Target, a peptidase S24/S26A/S26B/S26C domain-containing protein from Bacteroidales (possibly a single domain of it): MRSVTLPNEVMLPEVAKMLSEGKQITIRAKGNSMLPFIVGGRDSVVLEKREVYNIGDIVLAEIGSKQFVLHRILKMDNEQVILMGDGNVSGVERCHKENICGLAITIIHKGKPVDCHSRREYRKALLWRKLLPVRRYLLAIYRQTI

Starting design, a 78-residue minibinder: MYDIVIEVIPLDDKKRYAVEAGFRDKDGKLLAVEAFDNNLKTEKEALKVGRRFARLYRKYFKSQGYKKLRVRVEVRKQ

Co-folded model of the target and the binder:
Amino acid sequence: MRSVTLPNEVMLPEVAKMLSEGKQITIRAKGNSMLPFIVGGRDSVVLEKREVYNIGDIVLAEIGSKQFVLHRILKMDNEQVILMGDGNVSGVERCHKENICGLAITIIHKGKPVDCHSRREYRKALLWRKLLPVRRYLLAIYRQTI
Amino acid sequence: MYDIVIEVIPLDDKKRYAVEAGFRDKDGKLLAVEAFDNNLKTEKEALKVGRRFARLYRKYFKSQGYKKLRVRVEVRKQ
């Protein structure tokens, strides 16, 4: 069955262009790779291009030709950015800094804005990273509640 | 003819705007809605965004074989 909505490989390159022009763009999240922080189909993400990105930021990045992820920066050096979805228990993506299209500054969660860089959200993200060894169990419990 | 209407929707007493696409078949039946939750402050900026997505919709669906397709941008009344 043909989709009557734009696939990500069509929509997200245009979003990336708008971000490169300095626009702030809100998109509806479509996957669950960022659970528990972003629920696909329900939450929206406000994006904005920045000059500098930091470990722990959620970013939209082009990891292949018209292949994008909205994932958290796990590691970064002068040459490489390593990304991981909060809802993933293994596996990472790699790209260059130039492939980062924008920073998630706000998550519209259940209709309410959540500042991604507040003190509370920073602490939650840090804890979640430290919980990686037990993450699959925590995600299994969380999926029962949504 | 299939019809895609991209609506610019005034919100919060015209303080913010959303952009939303509706895909309709030849009989006018709404088949799908795709919401772009863009928190734009003016109608002019929302129309610019709507027109960008209209071009993208035209390009994509023509590539998928829809030869009798109309894509238009409208401001929702009220």
């Amino acid at each position: 069955m043909r989709s009557v909505t734009l696939p990500n490989e069509v929509m997200l390159p245009e979003v990336a262009k708008m971000l490169s022009e300095g626009k702030q763009i809100t998109i509806r999240a479509k996957g669950n790779s960022m659970l528990p922080f972003i629920v696909g189909g329900r939450d929206s993400v406000v994006l904005e291009k920045r000059e500098v990105y930091n470990i722990g930021d959620i970013v939209l990045a082009e990891i292949g030709s018209k292949q994008f992820v909205l994932h958290r920066i796990l590691k970064m050096d002068n040459e490489q950015v390593i990304l991981m979805g909060d809802g993933n228990v293994s596996g990472v993506e790699r790209c260059h800094k130039e492939n980062i299209c924008g920073l998630a500054i706000t998550i519209i969660h259940k209709g309410k804005p959540v500042d991604c860089h507040s003190r509370r959200e920073y602490r939650k993200a840090l804890l979640w990273r430290k919980l990686l060894p037990v993450r699959r169990y925590l995600l299994a419990i969380y999926r029962q509640t949504i | 003819m299939y019809d895609i209407v991209i609506e610019v929707i005034p919100l919060d007493d015209k303080k913010r705007y959303a952009v939303e696409a509706g895909f309709r078949d030849k009989d006018g039946k709404l088949l799908a809605v795709e919401a772009f939750d863009n928190n734009l402050k003016t109608e002019k900026e929302a129309l610019k965004v709507g027109r960008r997505f209209a071009r993208l919709y035209r390009k994509y669906f023509k590539s998928q074989g829809y030869k009798k397709l109309r894509v238009r941008v409208e401001v929702r009344k009220q």

The site takes in the target's N-terminal tail (Arg2 to Pro7), a helix carrying Val10, Met11, Glu14 and Met18, and a loop and strand from Lys23 to Lys30. The binder meets it mainly with its third strand and first helix. All structures and binding effects here are computed, and none has been measured.

Step 1 is p.Ala32Gly, in the third strand, and predicted binding stays put. Removing the methyl group leaves only a glancing contact with target Val4, apparently at little cost. The starting design remains the parent, meaning the best design so far, on which the next edit is made.

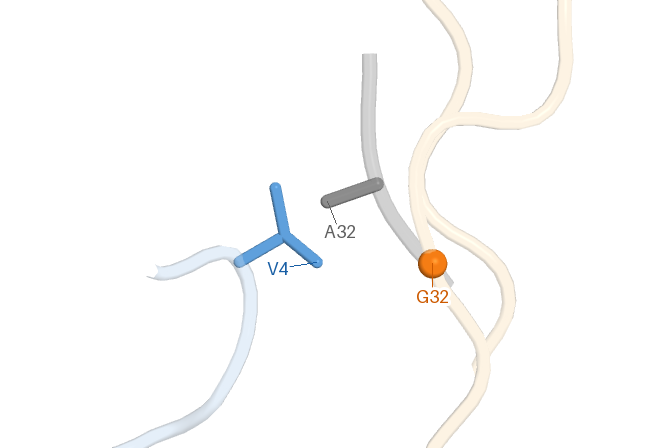
Binder edit p.Ala32Gly beside target Val4, with the old side chain in gray, the new in orange and target residues in blue. These views use one predicted model apiece and draw its polar contacts as dashes; a bond that most other predictions lack is treated as absent in the text.

Carrying p.Asn38Val and p.Leu40Val, the binder of step 2 is greatly improved in predicted binding. In the third strand, Asn38 only grazes target Gln24, Ile25 and Thr26, whereas Val38 settles against target Lys23 and Ile25. In the following loop, Val40 also reaches that lysine, where Leu40 has no lasting partner. Binder Asp37 gains a main-chain hydrogen bond with target Thr26, so strand-favoring valine may help the two backbones pair. Both edits are kept.

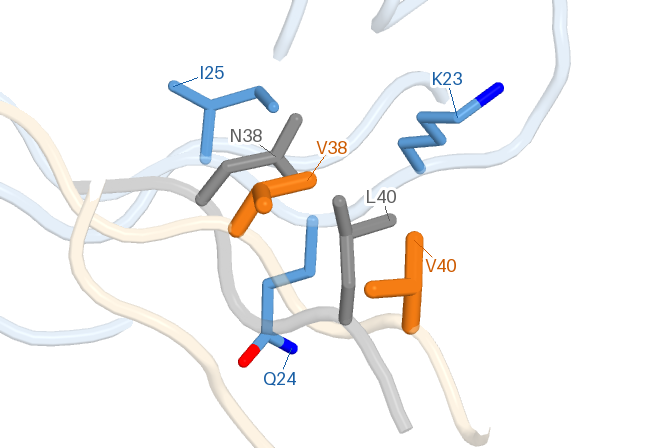
Edits p.Asn38Val and p.Leu40Val with target Lys23, Gln24 and Ile25, the old binder overlaid on the new pose.

For p.Glu34Trp in step 3, the computed effect is unfavorable. From the third strand, Glu34 hydrogen-bonds to the backbone of target Leu6, touches target Met11 and forms a salt bridge with target Lys30. Tryptophan holds none of these, probably because its rigid ring suits the spot less well than a flexible polar chain. The edit is dropped.

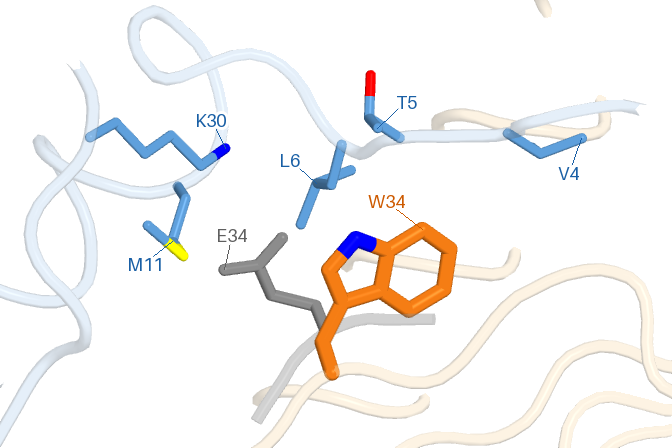
Edit p.Glu34Trp with target Leu6, Met11 and Lys30.

Applied in step 4, p.Asn39Ile is predicted to be detrimental, and the parent stands. Binder loop residue Asn39 rests against target Lys23 and Gln24, bonding to the latter's backbone through both its main chain and its amide. Isoleucine has no side-chain hydrogen bond to offer and only brushes that glutamine.

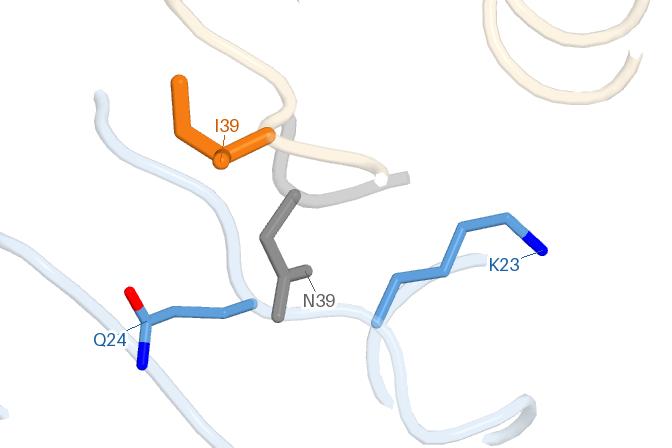
Edit p.Asn39Ile with target Lys23 and Gln24.

With p.Val38Asn in step 5, predicted binding goes down sharply. The restored asparagine again skims the target strand, and binder Asn39 loses its main-chain pairing with target Gln24. Since binder Val40 is still present, this reversal isolates Val38 as important to the gain in step 2. The valine stays.

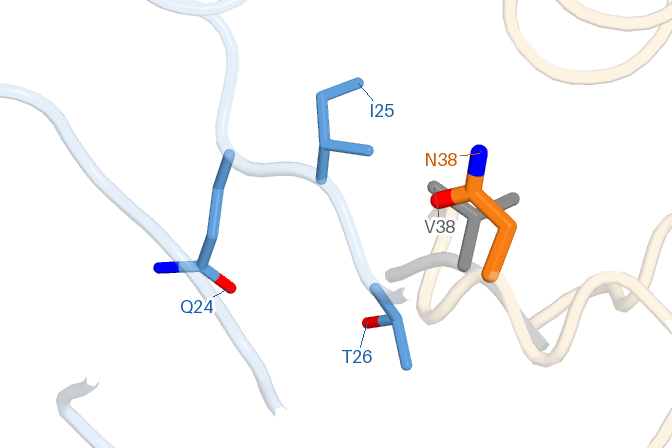
Edit p.Val38Asn with target Gln24, Ile25 and Thr26, the old binder overlaid on the new pose.

Carrying p.Asp37Phe, the binder of step 6 is about level with the parent in modelled binding. Either residue lies against target Thr26 and pairs with it backbone to backbone. That such different side chains behave alike suggests the main chain does the work here. Asp37 is retained.

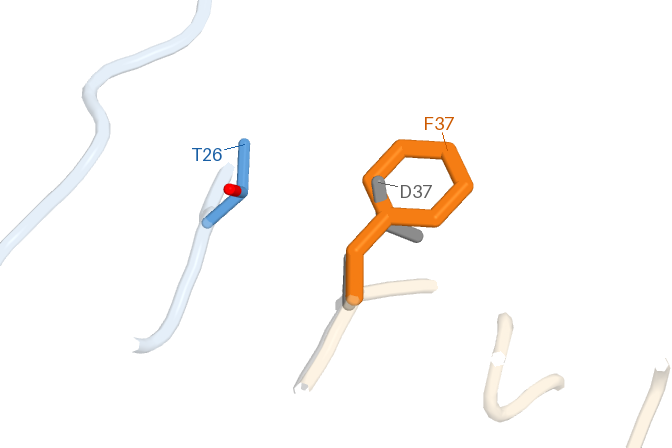
Edit p.Asp37Phe with target Thr26.

For p.Tyr66Phe in step 7, the computed effect is favorable. The loop tyrosine has no stable target contact, while phenylalanine leans on target Arg2, and binder Phe23 and Leu31 now meet target Val4. Losing the hydroxyl may let the ring sit closer to the tail. This design becomes the parent.

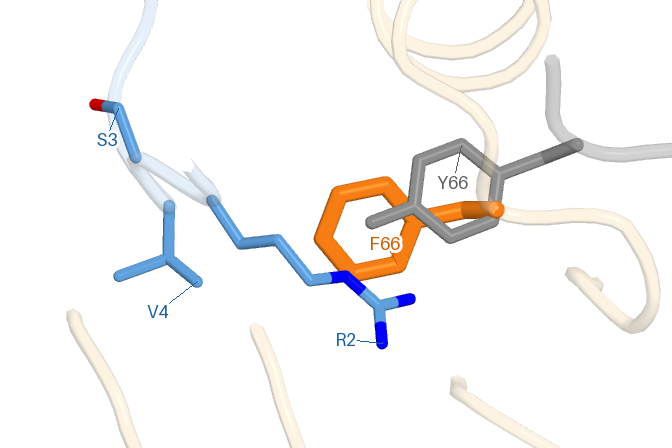
Edit p.Tyr66Phe with target Arg2, Ser3 and Val4.

Applied to this new parent in step 8, p.Asn39Ile is predicted to be strongly detrimental and is dropped. The main-chain bond to target Gln24 survives this time, and binder Ala35 gains one to target Arg28. What both isoleucine attempts lose is close contact with target Gln24, which makes that a plausible cause.

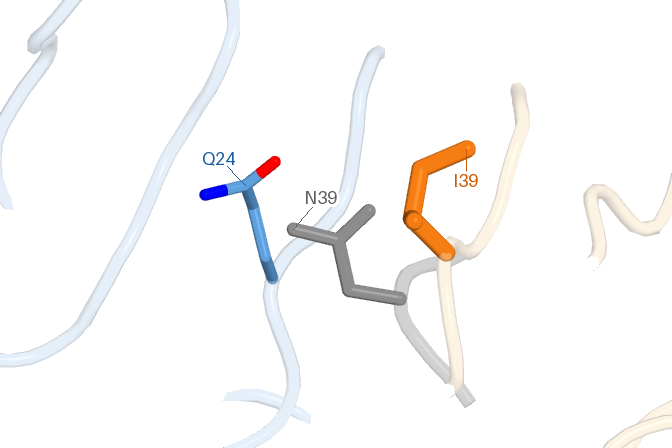
Edit p.Asn39Ile with target Gln24.

Step 9 combines p.Tyr60Gln and p.Phe61Tyr in the binder's helix, and predicted binding goes down. Tyr60 covers target Leu6, Pro7 and Val10, but glutamine misses the valine. Tyr61 gains a hydrogen bond to the backbone of target Val4 while giving up target Thr5. The loss cannot be assigned to either edit alone, and neither is kept.

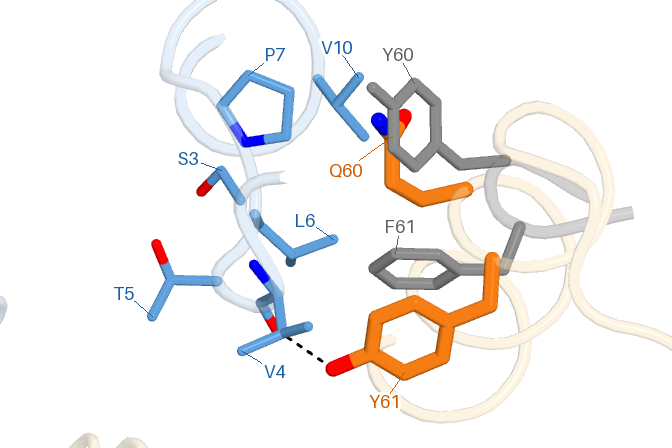
Edits p.Tyr60Gln and p.Phe61Tyr with target Ser3 to Pro7 and Val10.

Carrying p.Glu34Lys and p.Phe61Ile, the binder of step 10 is essentially unchanged in predicted binding. Lys34 trades the glutamate's links to target Thr5, Leu6 and Lys30 for contact with target Met11. Ile61 keeps target Val4 but not Thr5. Binder Tyr57, Tyr60 and Gln64 gain hydrogen bonds to the backbone of the target's tail, perhaps offsetting the losses. The parent stays as it is.

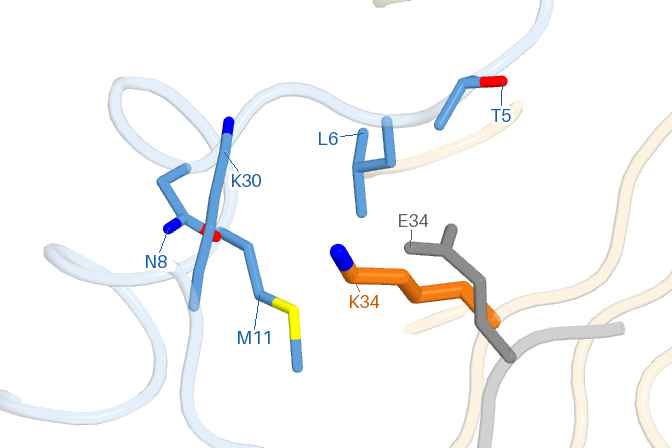
Edit p.Glu34Lys with target Thr5, Leu6, Met11 and Lys30.

For p.Tyr60Met in step 11, the computed effect is very unfavorable, so tyrosine stays. Like glutamine, methionine reaches target Leu6 and Pro7 but not Val10, which suggests that a broad ring fits this patch better than a flexible chain. Target Val10 is unlikely to be the whole explanation, since step 10 loses that contact at no net cost.

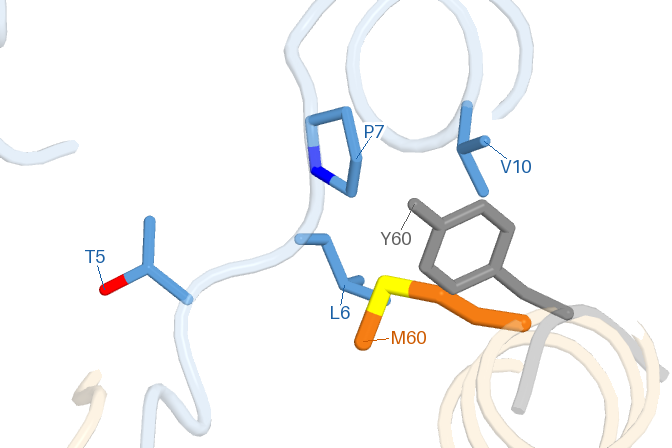
Edit p.Tyr60Met with target Leu6, Pro7 and Val10.

Applied in step 12, p.Leu31Phe is predicted to be strongly detrimental and is discarded. In the third strand, Leu31 touches target Val4, while phenylalanine finds no lasting partner. Step 10 also loses this contact, so the contacts alone do not explain a drop this large.

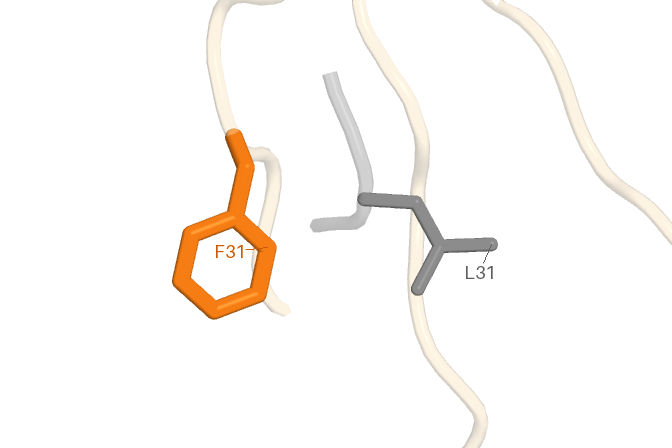
Edit p.Leu31Phe, the old binder overlaid on the new pose, with no target residue near enough to draw.

With p.Phe36Trp in step 13, predicted binding goes down. Both rings reach from the third strand to target Met11, and no lost contact accounts for the result. The indole may simply be too bulky. Phe36 is retained.

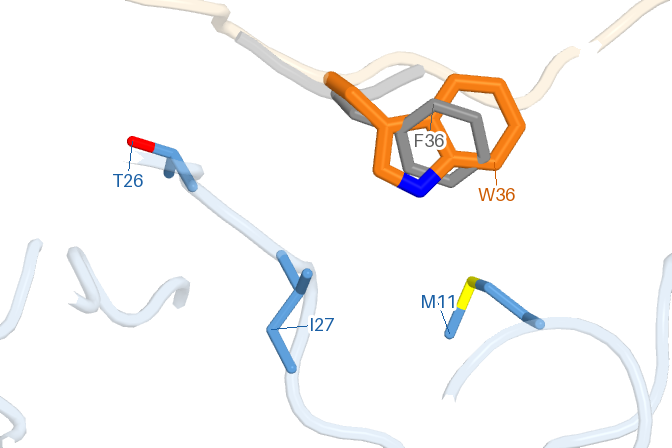
Edit p.Phe36Trp with target Met11, Thr26 and Ile27.

Carrying p.Glu34Lys and p.Val38Ile, the binder of step 14 is severely impaired in modelled binding. Lys34 loses the salt bridge to target Lys30, yet touches target Leu6, Pro7 and Met11 and hydrogen-bonds to target Asn8. Ile38 keeps target Ile25 but loses target Lys23. Because Lys34 is tolerated in step 10, suspicion falls on the isoleucine, though neither edit is tested alone. Both are dropped.

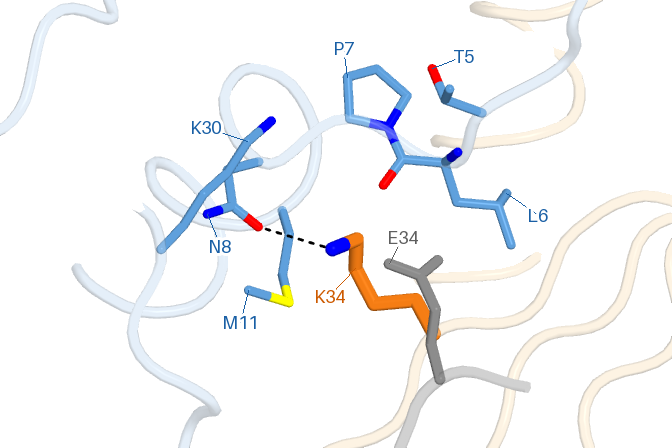
Edit p.Glu34Lys with target Leu6, Pro7, Asn8, Met11 and Lys30.

For p.Val38Ser in step 15, the computed effect is very unfavorable, and the parent stands. Serine makes no sustained target contact, binder Asn39 loses its main-chain bond to target Gln24, and binder Val40 leaves target Lys23. As with asparagine, a polar residue here seems to loosen the neighboring loop too.

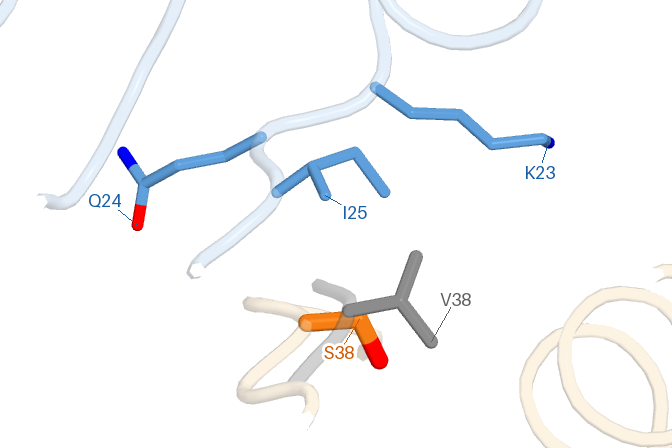
Edit p.Val38Ser with target Lys23, Gln24 and Ile25.

Applied in step 16, p.Phe36Arg is predicted to be strongly detrimental and is not kept. Arginine still reaches target Met11, but binder Asp37 no longer rests on target Thr26, nor binder Val40 on target Lys23. A charge is probably costly on this largely hydrophobic surface.

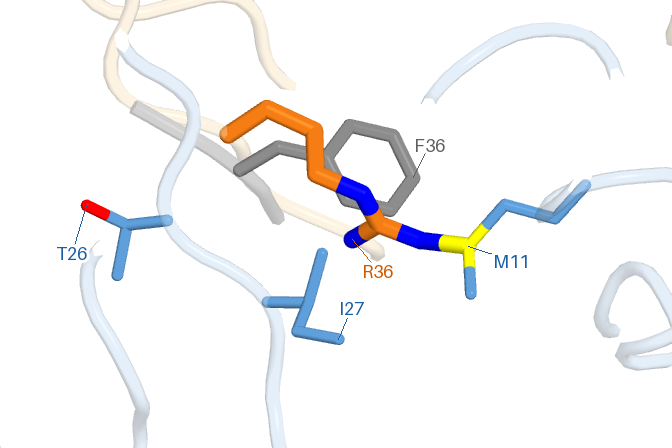
Edit p.Phe36Arg with target Met11, Thr26 and Ile27.

With p.Glu34Arg in step 17, predicted binding goes up, and the edit is kept. Arginine preserves the contact with target Thr5 and the bond to the backbone of target Leu6, then adds contact with target Met11 and a hydrogen bond to target Asn8. Binder Phe36, Phe53 and Phe61 also pick up target Ile25, Met11 and Leu6, respectively. These gains apparently outweigh replacing the salt bridge to target Lys30 with a nearby like charge.

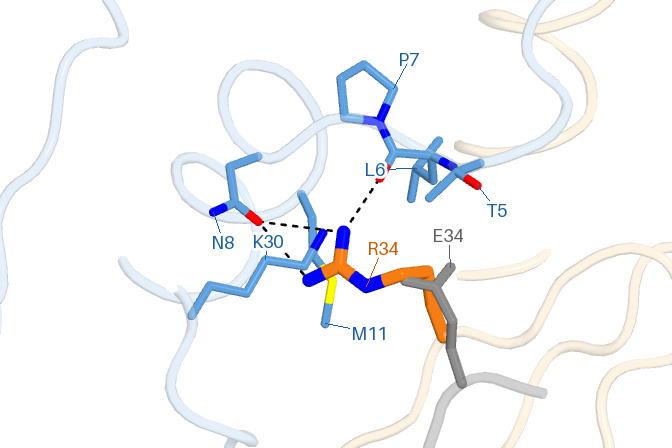
Edit p.Glu34Arg with target Thr5, Leu6, Asn8, Met11 and Lys30.

The best design overall carries p.Glu34Arg, p.Asn38Val, p.Leu40Val and p.Tyr66Phe. It is predicted to bind far better than the start, and its interface is modelled with confidence.

Final sequence: MYDIVIEVIPLDDKKRYAVEAGFRDKDGKLLAVRAFDVNVKTEKEALKVGRRFARLYRKYFKSQGFKKLRVRVEVRKQ

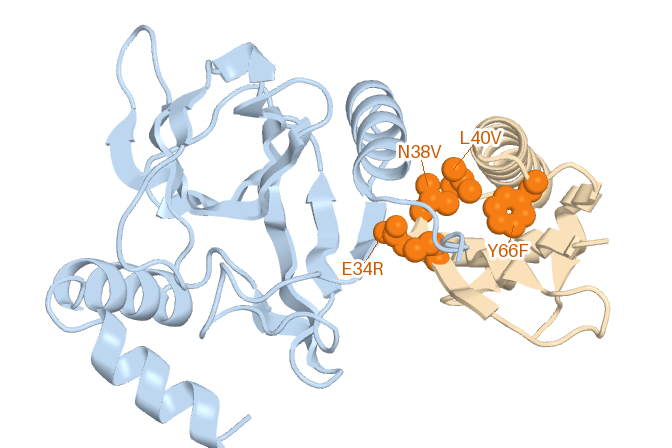
The final complex, with the target in pale blue, the binder in pale orange and side chains that differ from the start as orange spheres.

Along the target's Lys23 to Thr26, the predictions favor backbone pairing supported by compact side chains. That means valine at binder position 38, avoiding asparagine or serine, and asparagine over isoleucine at 39. Binder position 37 accepts either aspartate or phenylalanine.

Near target Met11, they favor phenylalanine at binder position 36 over tryptophan or arginine. Binder position 34 does best with a long hydrogen-bonding arginine and poorly with tryptophan. Binder Arg52 forms salt bridges with target Glu14 and Glu21, though no edit tests their worth.

Around the target's tail, the predictions favor a hydrophobic, largely aromatic cradle of binder Leu31, Tyr60, Phe61 and Phe66, with position 61 varied only alongside other edits. The changes to avoid there are a bulky ring at 31, a flexible chain in place of the ring at 60, and a ring hydroxyl at 66.